Student: The target is the ribonuclease P protein component from Rhodocyclales: MSRVHQAEQAAVVSYAYPRTYRLCKTDDYSSVFAFRKAIRGRYFMLHYRPNGGSSARFGAVIAKRLAKRAVQRNLLKRLGRETFRLRRDDLPGCDLILRLNASVKGASKAQLREDIVTLLQRLPR

The starting nanobody is: QVQLVESGGGMVQPGGSLRLSCAASGFTFSNYGMSWVRRAPGKGPEWVSYIYDEYDVIIYADSVKGRFTISRDNAKNTLYLQMNSLKPEDTALYYCARTDYIGGRIRTYWGQGTQVTVSS

Predicted starting complex, target first:
Amino acid sequence: MSRVHQAEQAAVVSYAYPRTYRLCKTDDYSSVFAFRKAIRGRYFMLHYRPNGGSSARFGAVIAKRLAKRAVQRNLLKRLGRETFRLRRDDLPGCDLILRLNASVKGASKAQLREDIVTLLQRLPR
Amino acid sequence: QVQLVESGGGMVQPGGSLRLSCAASGFTFSNYGMSWVRRAPGKGPEWVSYIYDEYDVIIYADSVKGRFTISRDNAKNTLYLQMNSLKPEDTALYYCARTDYIGGRIRTYWGQGTQVTVSS
């Protein structure tokens, strides 16, 4: 057994969506929606609530009505998480929920990513 | 004024099922996301499920995924929790809850709760 195996397991955990940045608890989601603030994009809505801290947290909601296949929903969730991760240090201390609000039929991955980027940039400071 | 009344609790054996109901009044029920929250003996509150059908949102705590199903009937102003495959650790006082943001603070409205006891 090599110590390389332990390092690889630690690296895999770092690829995960760390709990520090993830909306995990049901009450976190209810609290964001209760705040009733959202920014509308072409494909997504970004719901947000100031969290009193210095770092943002992120969750995604992809309704089956708008993306019927699990592989499609997982792709959209991953796209949201990746876009958030790359911009996390520039975001205000808010709890964020990215919610699919329109059909993505005919949209490229680049168009979807641009929509999410624009939403994140429009968060109030 | 917001009123939430839970019912449907009781005693069941492990592996059993119960269906909880929450009658809501004093607000436009369909406009709000709703939660089920439980308090086990000696423990703090655990939000077990949330539903907001306007946004097509249903969320479960990991501890209940696959066993519990939240639903609502907006015409009857009623929230439901179907609980299957019940375990002793599901023993708790179960509350229906509506979370608001009022005066710059999170405010949660609760019912009186309904007791669920799972024991052999």

Tutor: All structures and changes in binding here are predicted, not measured.

Student: Numbering each chain sequentially, what does the binder mutation T99D do to the interaction?

Tutor: It is predicted to loosen it greatly. T99 in CDR3 grazes target S30, S31 and A34, and with aspartate no reliable complex emerges. Burying a charge beside those neutral residues may be costly. The starting design remains the template, the best design so far, on which each variant is built.

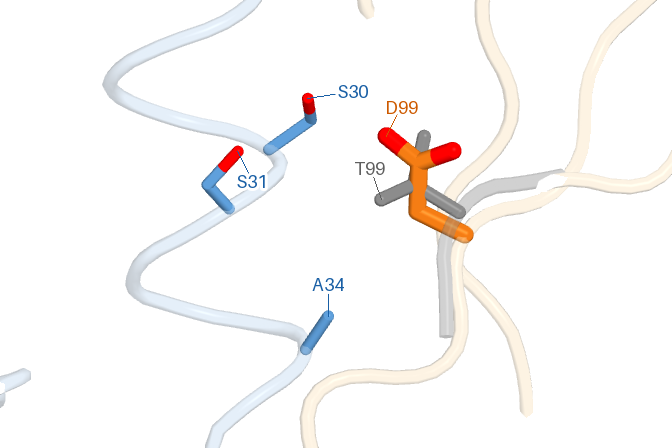
T99D near target S30, S31 and A34, with the old side chain gray, the new orange and target residues blue. In every panel, a dashed line is a polar contact in that particular model; a bond that most other predictions lack is treated as absent in the text.

Student: Is D56T with D100M a downgrade?

Tutor: Yes, a large predicted downgrade, with no dependable pose. D56 in CDR2 forms a salt bridge with target R65, which threonine cannot, while D100 only brushes target A34. The bridge is the likelier loss, though neither mutation is isolated.

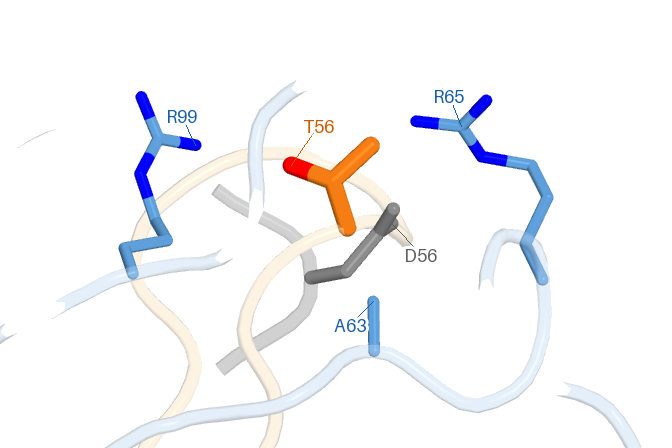
D56T beside target A63, R65 and R99.

Student: Would N31Y help or hurt?

Tutor: Hurt badly, the prediction says. N31 in CDR1 has a backbone hydrogen bond with target R36, and the variant cannot be placed reliably. Tyrosine keeps the backbone, so that contact hardly explains it.

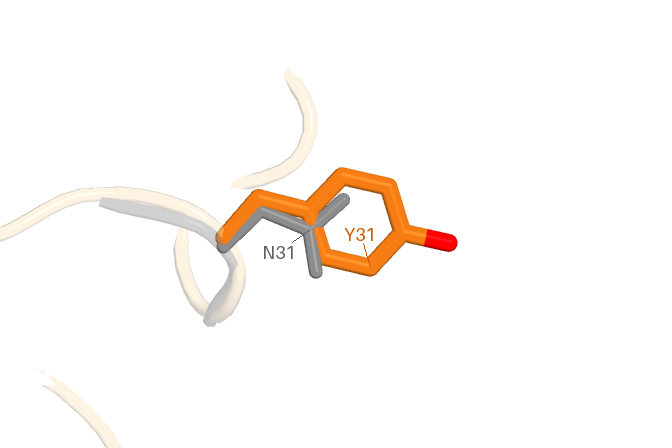
N31Y, with no target residue close enough to draw.

Student: N31R, I59N and Y101R together would impair recognition. True?

Tutor: True, modelled recognition is severely impaired and the pose uncertain. Besides altering N31, this puts polar side chains where I59 meets target Y29 and Y101 meets target F35, probably sacrificing hydrophobic contact.

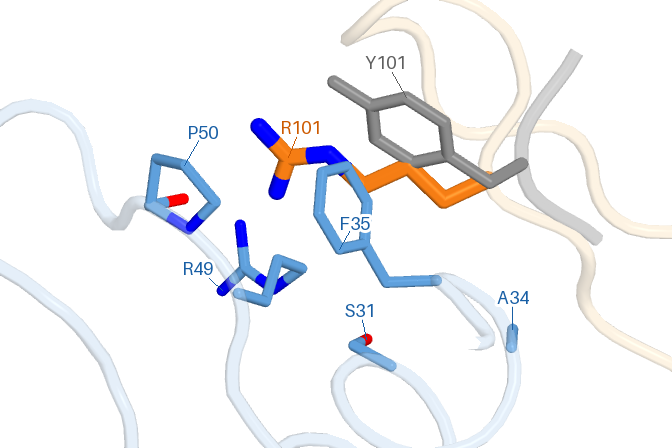
Y101R near target A34, F35 and R49.

Student: Is T99E with I106T tolerated without loss of affinity?

Tutor: No, predicted affinity falls sharply, with no convincing complex. CDR3 loses the isoleucine resting on target S31, and position 99 again turns acidic, the likelier cause given T99D.

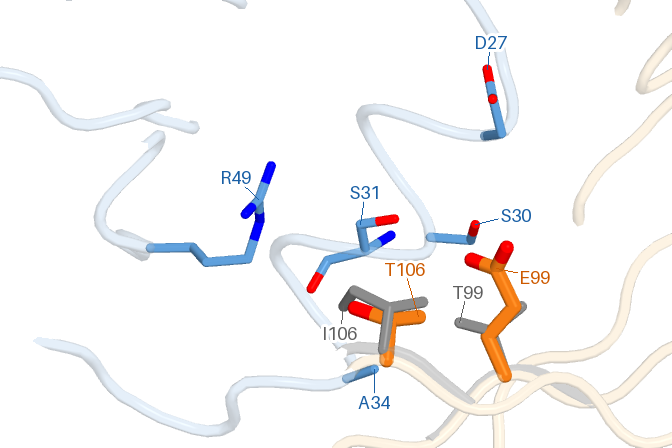
T99E and I106T near target S30, S31 and A34.

Student: What do V57I and Y101E do to the interaction?

Tutor: They loosen it greatly in the prediction, leaving no trustworthy pose. V57 sits against target F33 and V61, and Y101 against F35. Isoleucine adds only a little bulk, so replacing an aromatic ring with a charge seems more suspect.

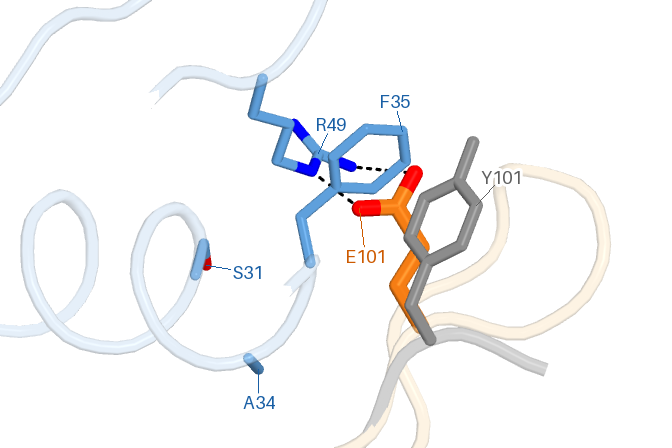
Y101E near target A34, F35 and R49.

Student: Should S30K, Y52F and I106T together count as a downgrade?

Tutor: No, a predicted upgrade, and this variant becomes the template. Binder position 30 has no stable contact either way. Position 52 eases off target F33, grazing it and R36, and 106 eases off target S31. However, binder E54 gains a salt bridge with R36, which may outweigh the lighter packing. No single mutation can take the credit.

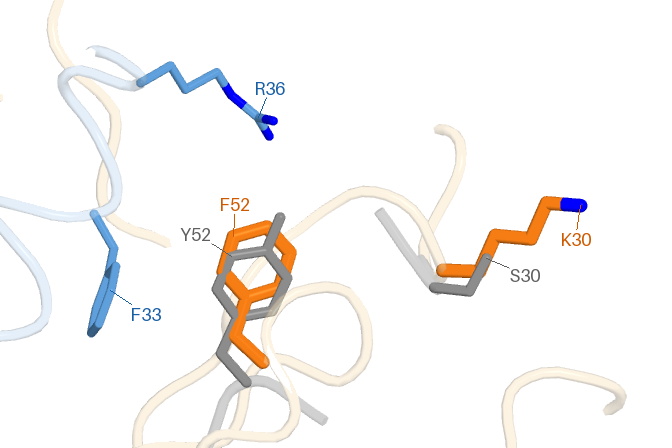
Y52F and S30K, with target F33 and R36.

Student: Would F52D, Y101T and R105T help or hurt?

Tutor: They are expected to hurt badly, and the pose becomes unreliable. R105 has no lasting contact, but F52 brushes target F33 and R36, and Y101 lies against target A34, F35 and R49. Removing both rings probably strips cover from the target's phenylalanines.

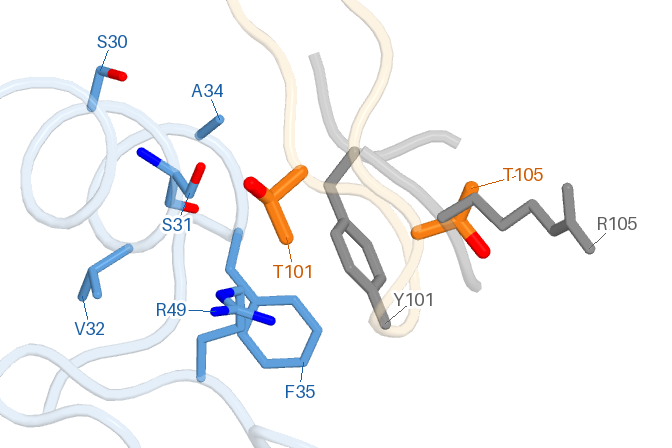
Y101T and R105T, with target A34, F35 and R49.

Student: Y50T would impair recognition. True?

Tutor: True, predicted recognition suffers severely. Y50 in CDR2 rests on target S30 and F33, and with threonine no credible complex forms. The short side chain probably cannot fill the ring's space.

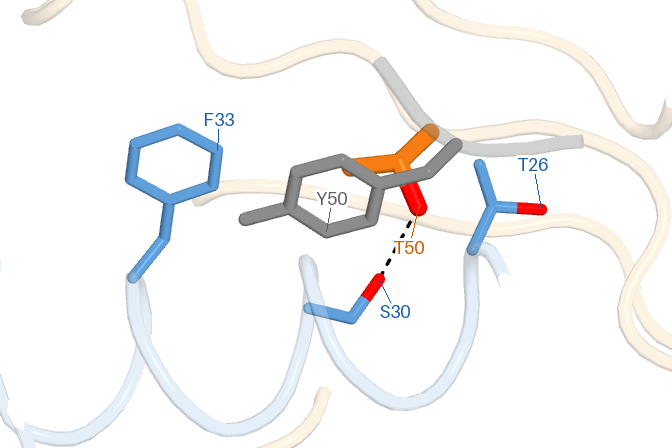
Y50T near target T26, S30 and F33.

Student: Is F52H with T106I tolerated?

Tutor: Yes, and predicted affinity even improves, so both carry forward. H52 settles against target F33, and the restored I106 against S31, firming up two glancing contacts. Binder D53 takes over from E54 in the salt bridge with target R36, D56 reaches target A63, and A61 gains a backbone hydrogen bond with target T26. Together these apparently outweigh binder Y55 losing its F33 contact and its backbone hydrogen bond with target R99.

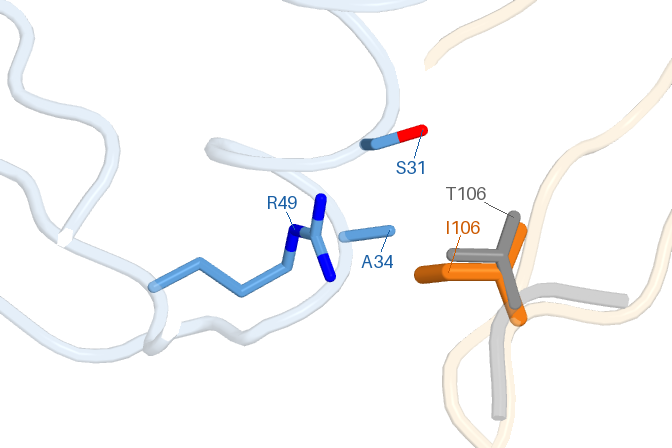
T106I near target S31, A34 and R49.

Student: What does Y55W do to the interaction?

Tutor: It loosens the modelled interaction considerably. Tryptophan keeps the tyrosine's contacts with target H47 and R99 and adds F33. But binder H52 loses F33, D53 loses its salt bridge, and framework W47 loses a backbone hydrogen bond with target T26. The larger ring may displace its neighbours.

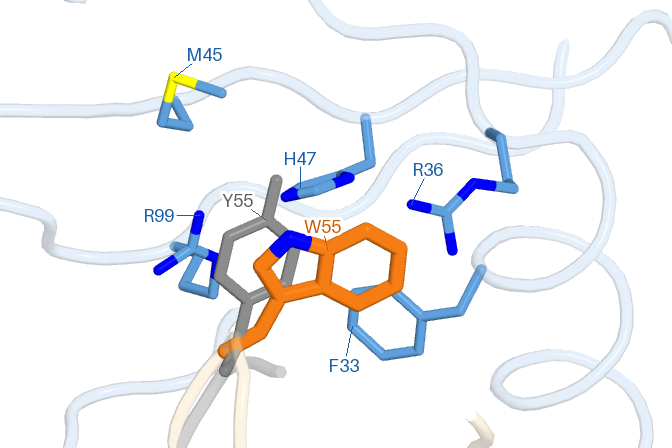
Y55W among target F33, H47 and R99.

Student: Is D56Y with D100K a step down from the template?

Tutor: Yes, a long step down in predicted binding. Y56 leans on target R65, but the salt bridge and A63 contact are gone, and K100 no longer brushes target A34. Binder Y55 and Y101 gain contacts, while H52, D53 and A61 lose theirs. Removing the negative charge beside R65 may again matter, though position 100 also changes both times.

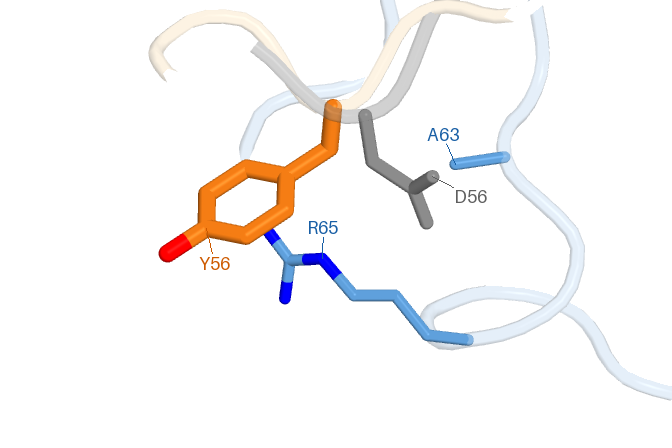
D56Y beside target A63 and R65.

Student: Would Y32A, V57I and Y101N help or hurt?

Tutor: Hurt, by a wide computed margin. I57 keeps the same partners, and N101 still touches target F35, even hydrogen bonding to its backbone. But A32 loses a light touch on target R36, binder N31 and W47 lose their backbone hydrogen bonds, and H52 leaves F33. New packing by binder Y55, T99 and I106 seemingly cannot compensate.

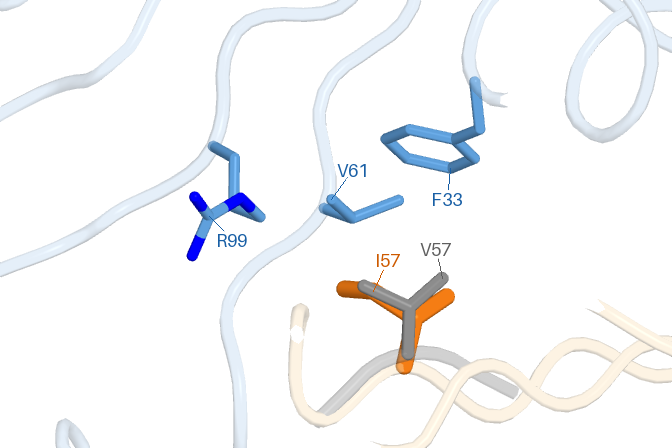
V57I against target F33, V61 and R99.

Student: Y50S would impair recognition. Is that so?

Tutor: It is, and heavily in the prediction. Serine only grazes target T26 and S30 and no longer reaches F33. The binder shifts, and although Y55 gains F33, N31 and W47 lose contacts. As with threonine, this suggests the ring helps seat the whole nanobody.

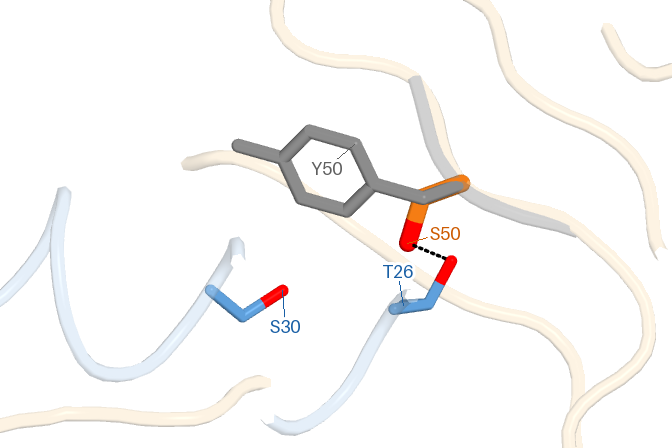
Y50S near target T26 and S30.

Student: Is D53W tolerated without loss of affinity?

Tutor: Yes, computed affinity even rises, making this the template. Position 53 in CDR2 trades its salt bridge with target R36 for packing on both R36 and F33, while binder A61 loses its hydrogen bond. A broad ring can lie against arginine and phenylalanine alike, which may be worth more than the charge pair.

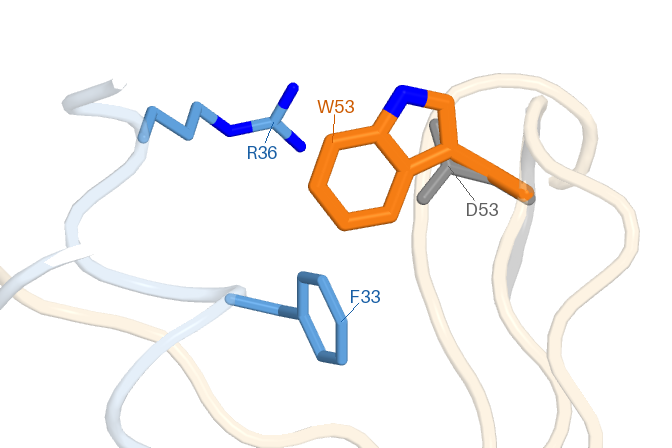
D53W beside target F33 and R36.

Student: What does Y50D do to the interaction?

Tutor: It is predicted to loosen it drastically, with no settled pose. The ring against target S30 and F33 is lost again, and a charge is probably a poor neighbour for that phenylalanine.

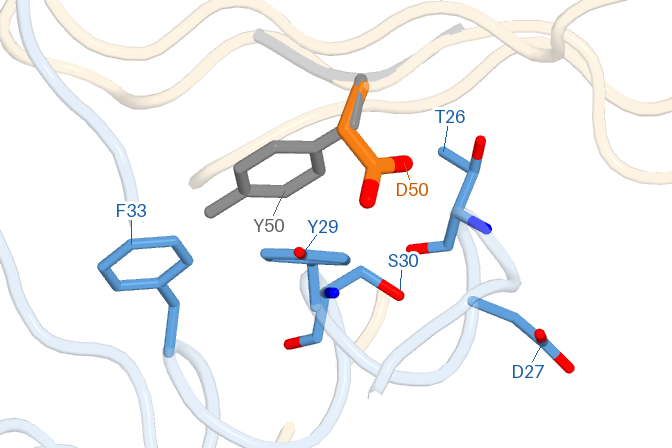
Y50D near target D27, S30 and F33.

Student: Is H52D with I106P a downgrade?

Tutor: Yes, a major one in the model. H52 rests on target F33 and I106 on S31, whereas neither replacement holds a contact. Binder D56 also leaves target A63, although A61 regains its hydrogen bond. Aspartate probably suits F33 poorly, and proline may lack reach or distort CDR3.

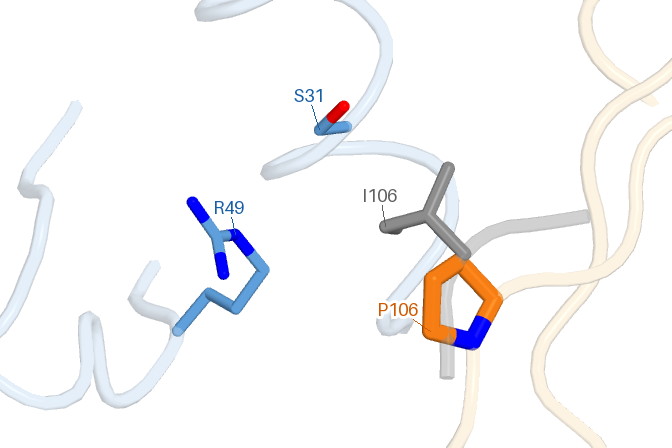
I106P near target S31 and R49.

Student: Would W53Y, Y55R and Y101E help or hurt?

Tutor: They hurt predicted binding greatly, and the binder moves. Y53 keeps target R36 but loses F33, and E101 keeps only F35. R55 leaves target H47 and R99, perhaps repelled by that arginine. Binder E54 gains a salt bridge with R99 and I106 reaches target R49, apparently too little to replace the aromatic packing.

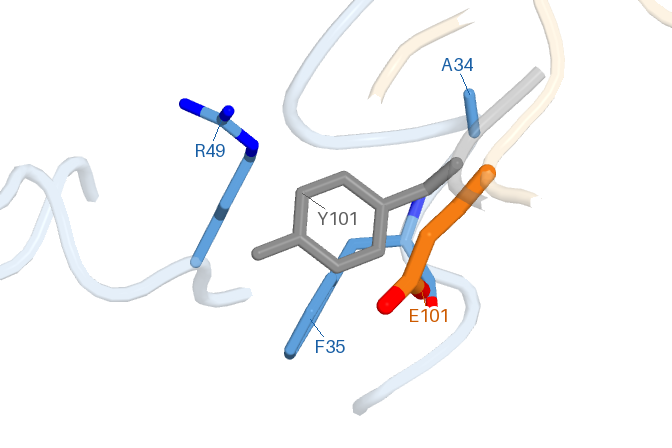
Y101E near target A34, F35 and R49.

Student: Which design comes out best overall?

Tutor: The template carrying S30K, Y52H and D53W, predicted to bind far better than the start and with a confidently modelled interface: QVQLVESGGGMVQPGGSLRLSCAASGFTFKNYGMSWVRRAPGKGPEWVSYIHWEYDVIIYADSVKGRFTISRDNAKNTLYLQMNSLKPEDTALYYCARTDYIGGRIRTYWGQGTQVTVSS

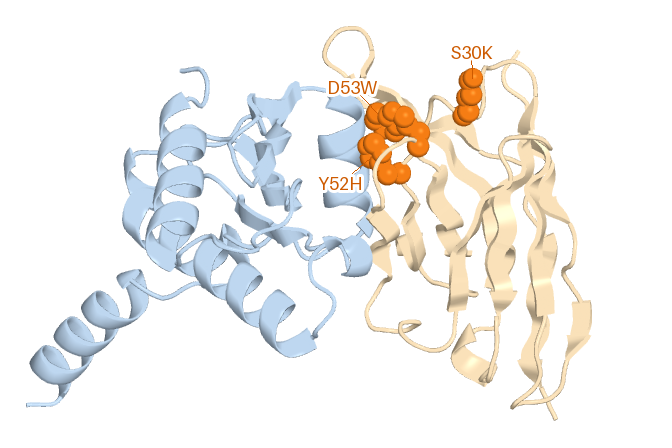
The final complex, with the target pale blue, the binder pale orange and side chains that differ from the start as orange spheres.

Student: What does this target want from a binder?

Tutor: The predictions favor surrounding target F33 with binder Y50, H52, W53 and V57. The clearest evidence is for a large ring at 50 and tryptophan at 53, which also covers target R36. They also favor tyrosine at 55 against target H47 and R99, tyrosine at 101 against F35, and isoleucine at 106 against S31. Binder W47 and I59 cover target T26, D27 and Y29, and N31 hydrogen bonds to R36. Aspartate at 56 seems worth keeping, though the final model shows it against target A63 without the R65 salt bridge.

They disfavor small side chains at binder position 50, acids at 99, tyrosine at 31 and tryptophan at 55. Aspartate at 52 and nonaromatic residues at 101 also look unfavorable, but those appear only alongside other mutations.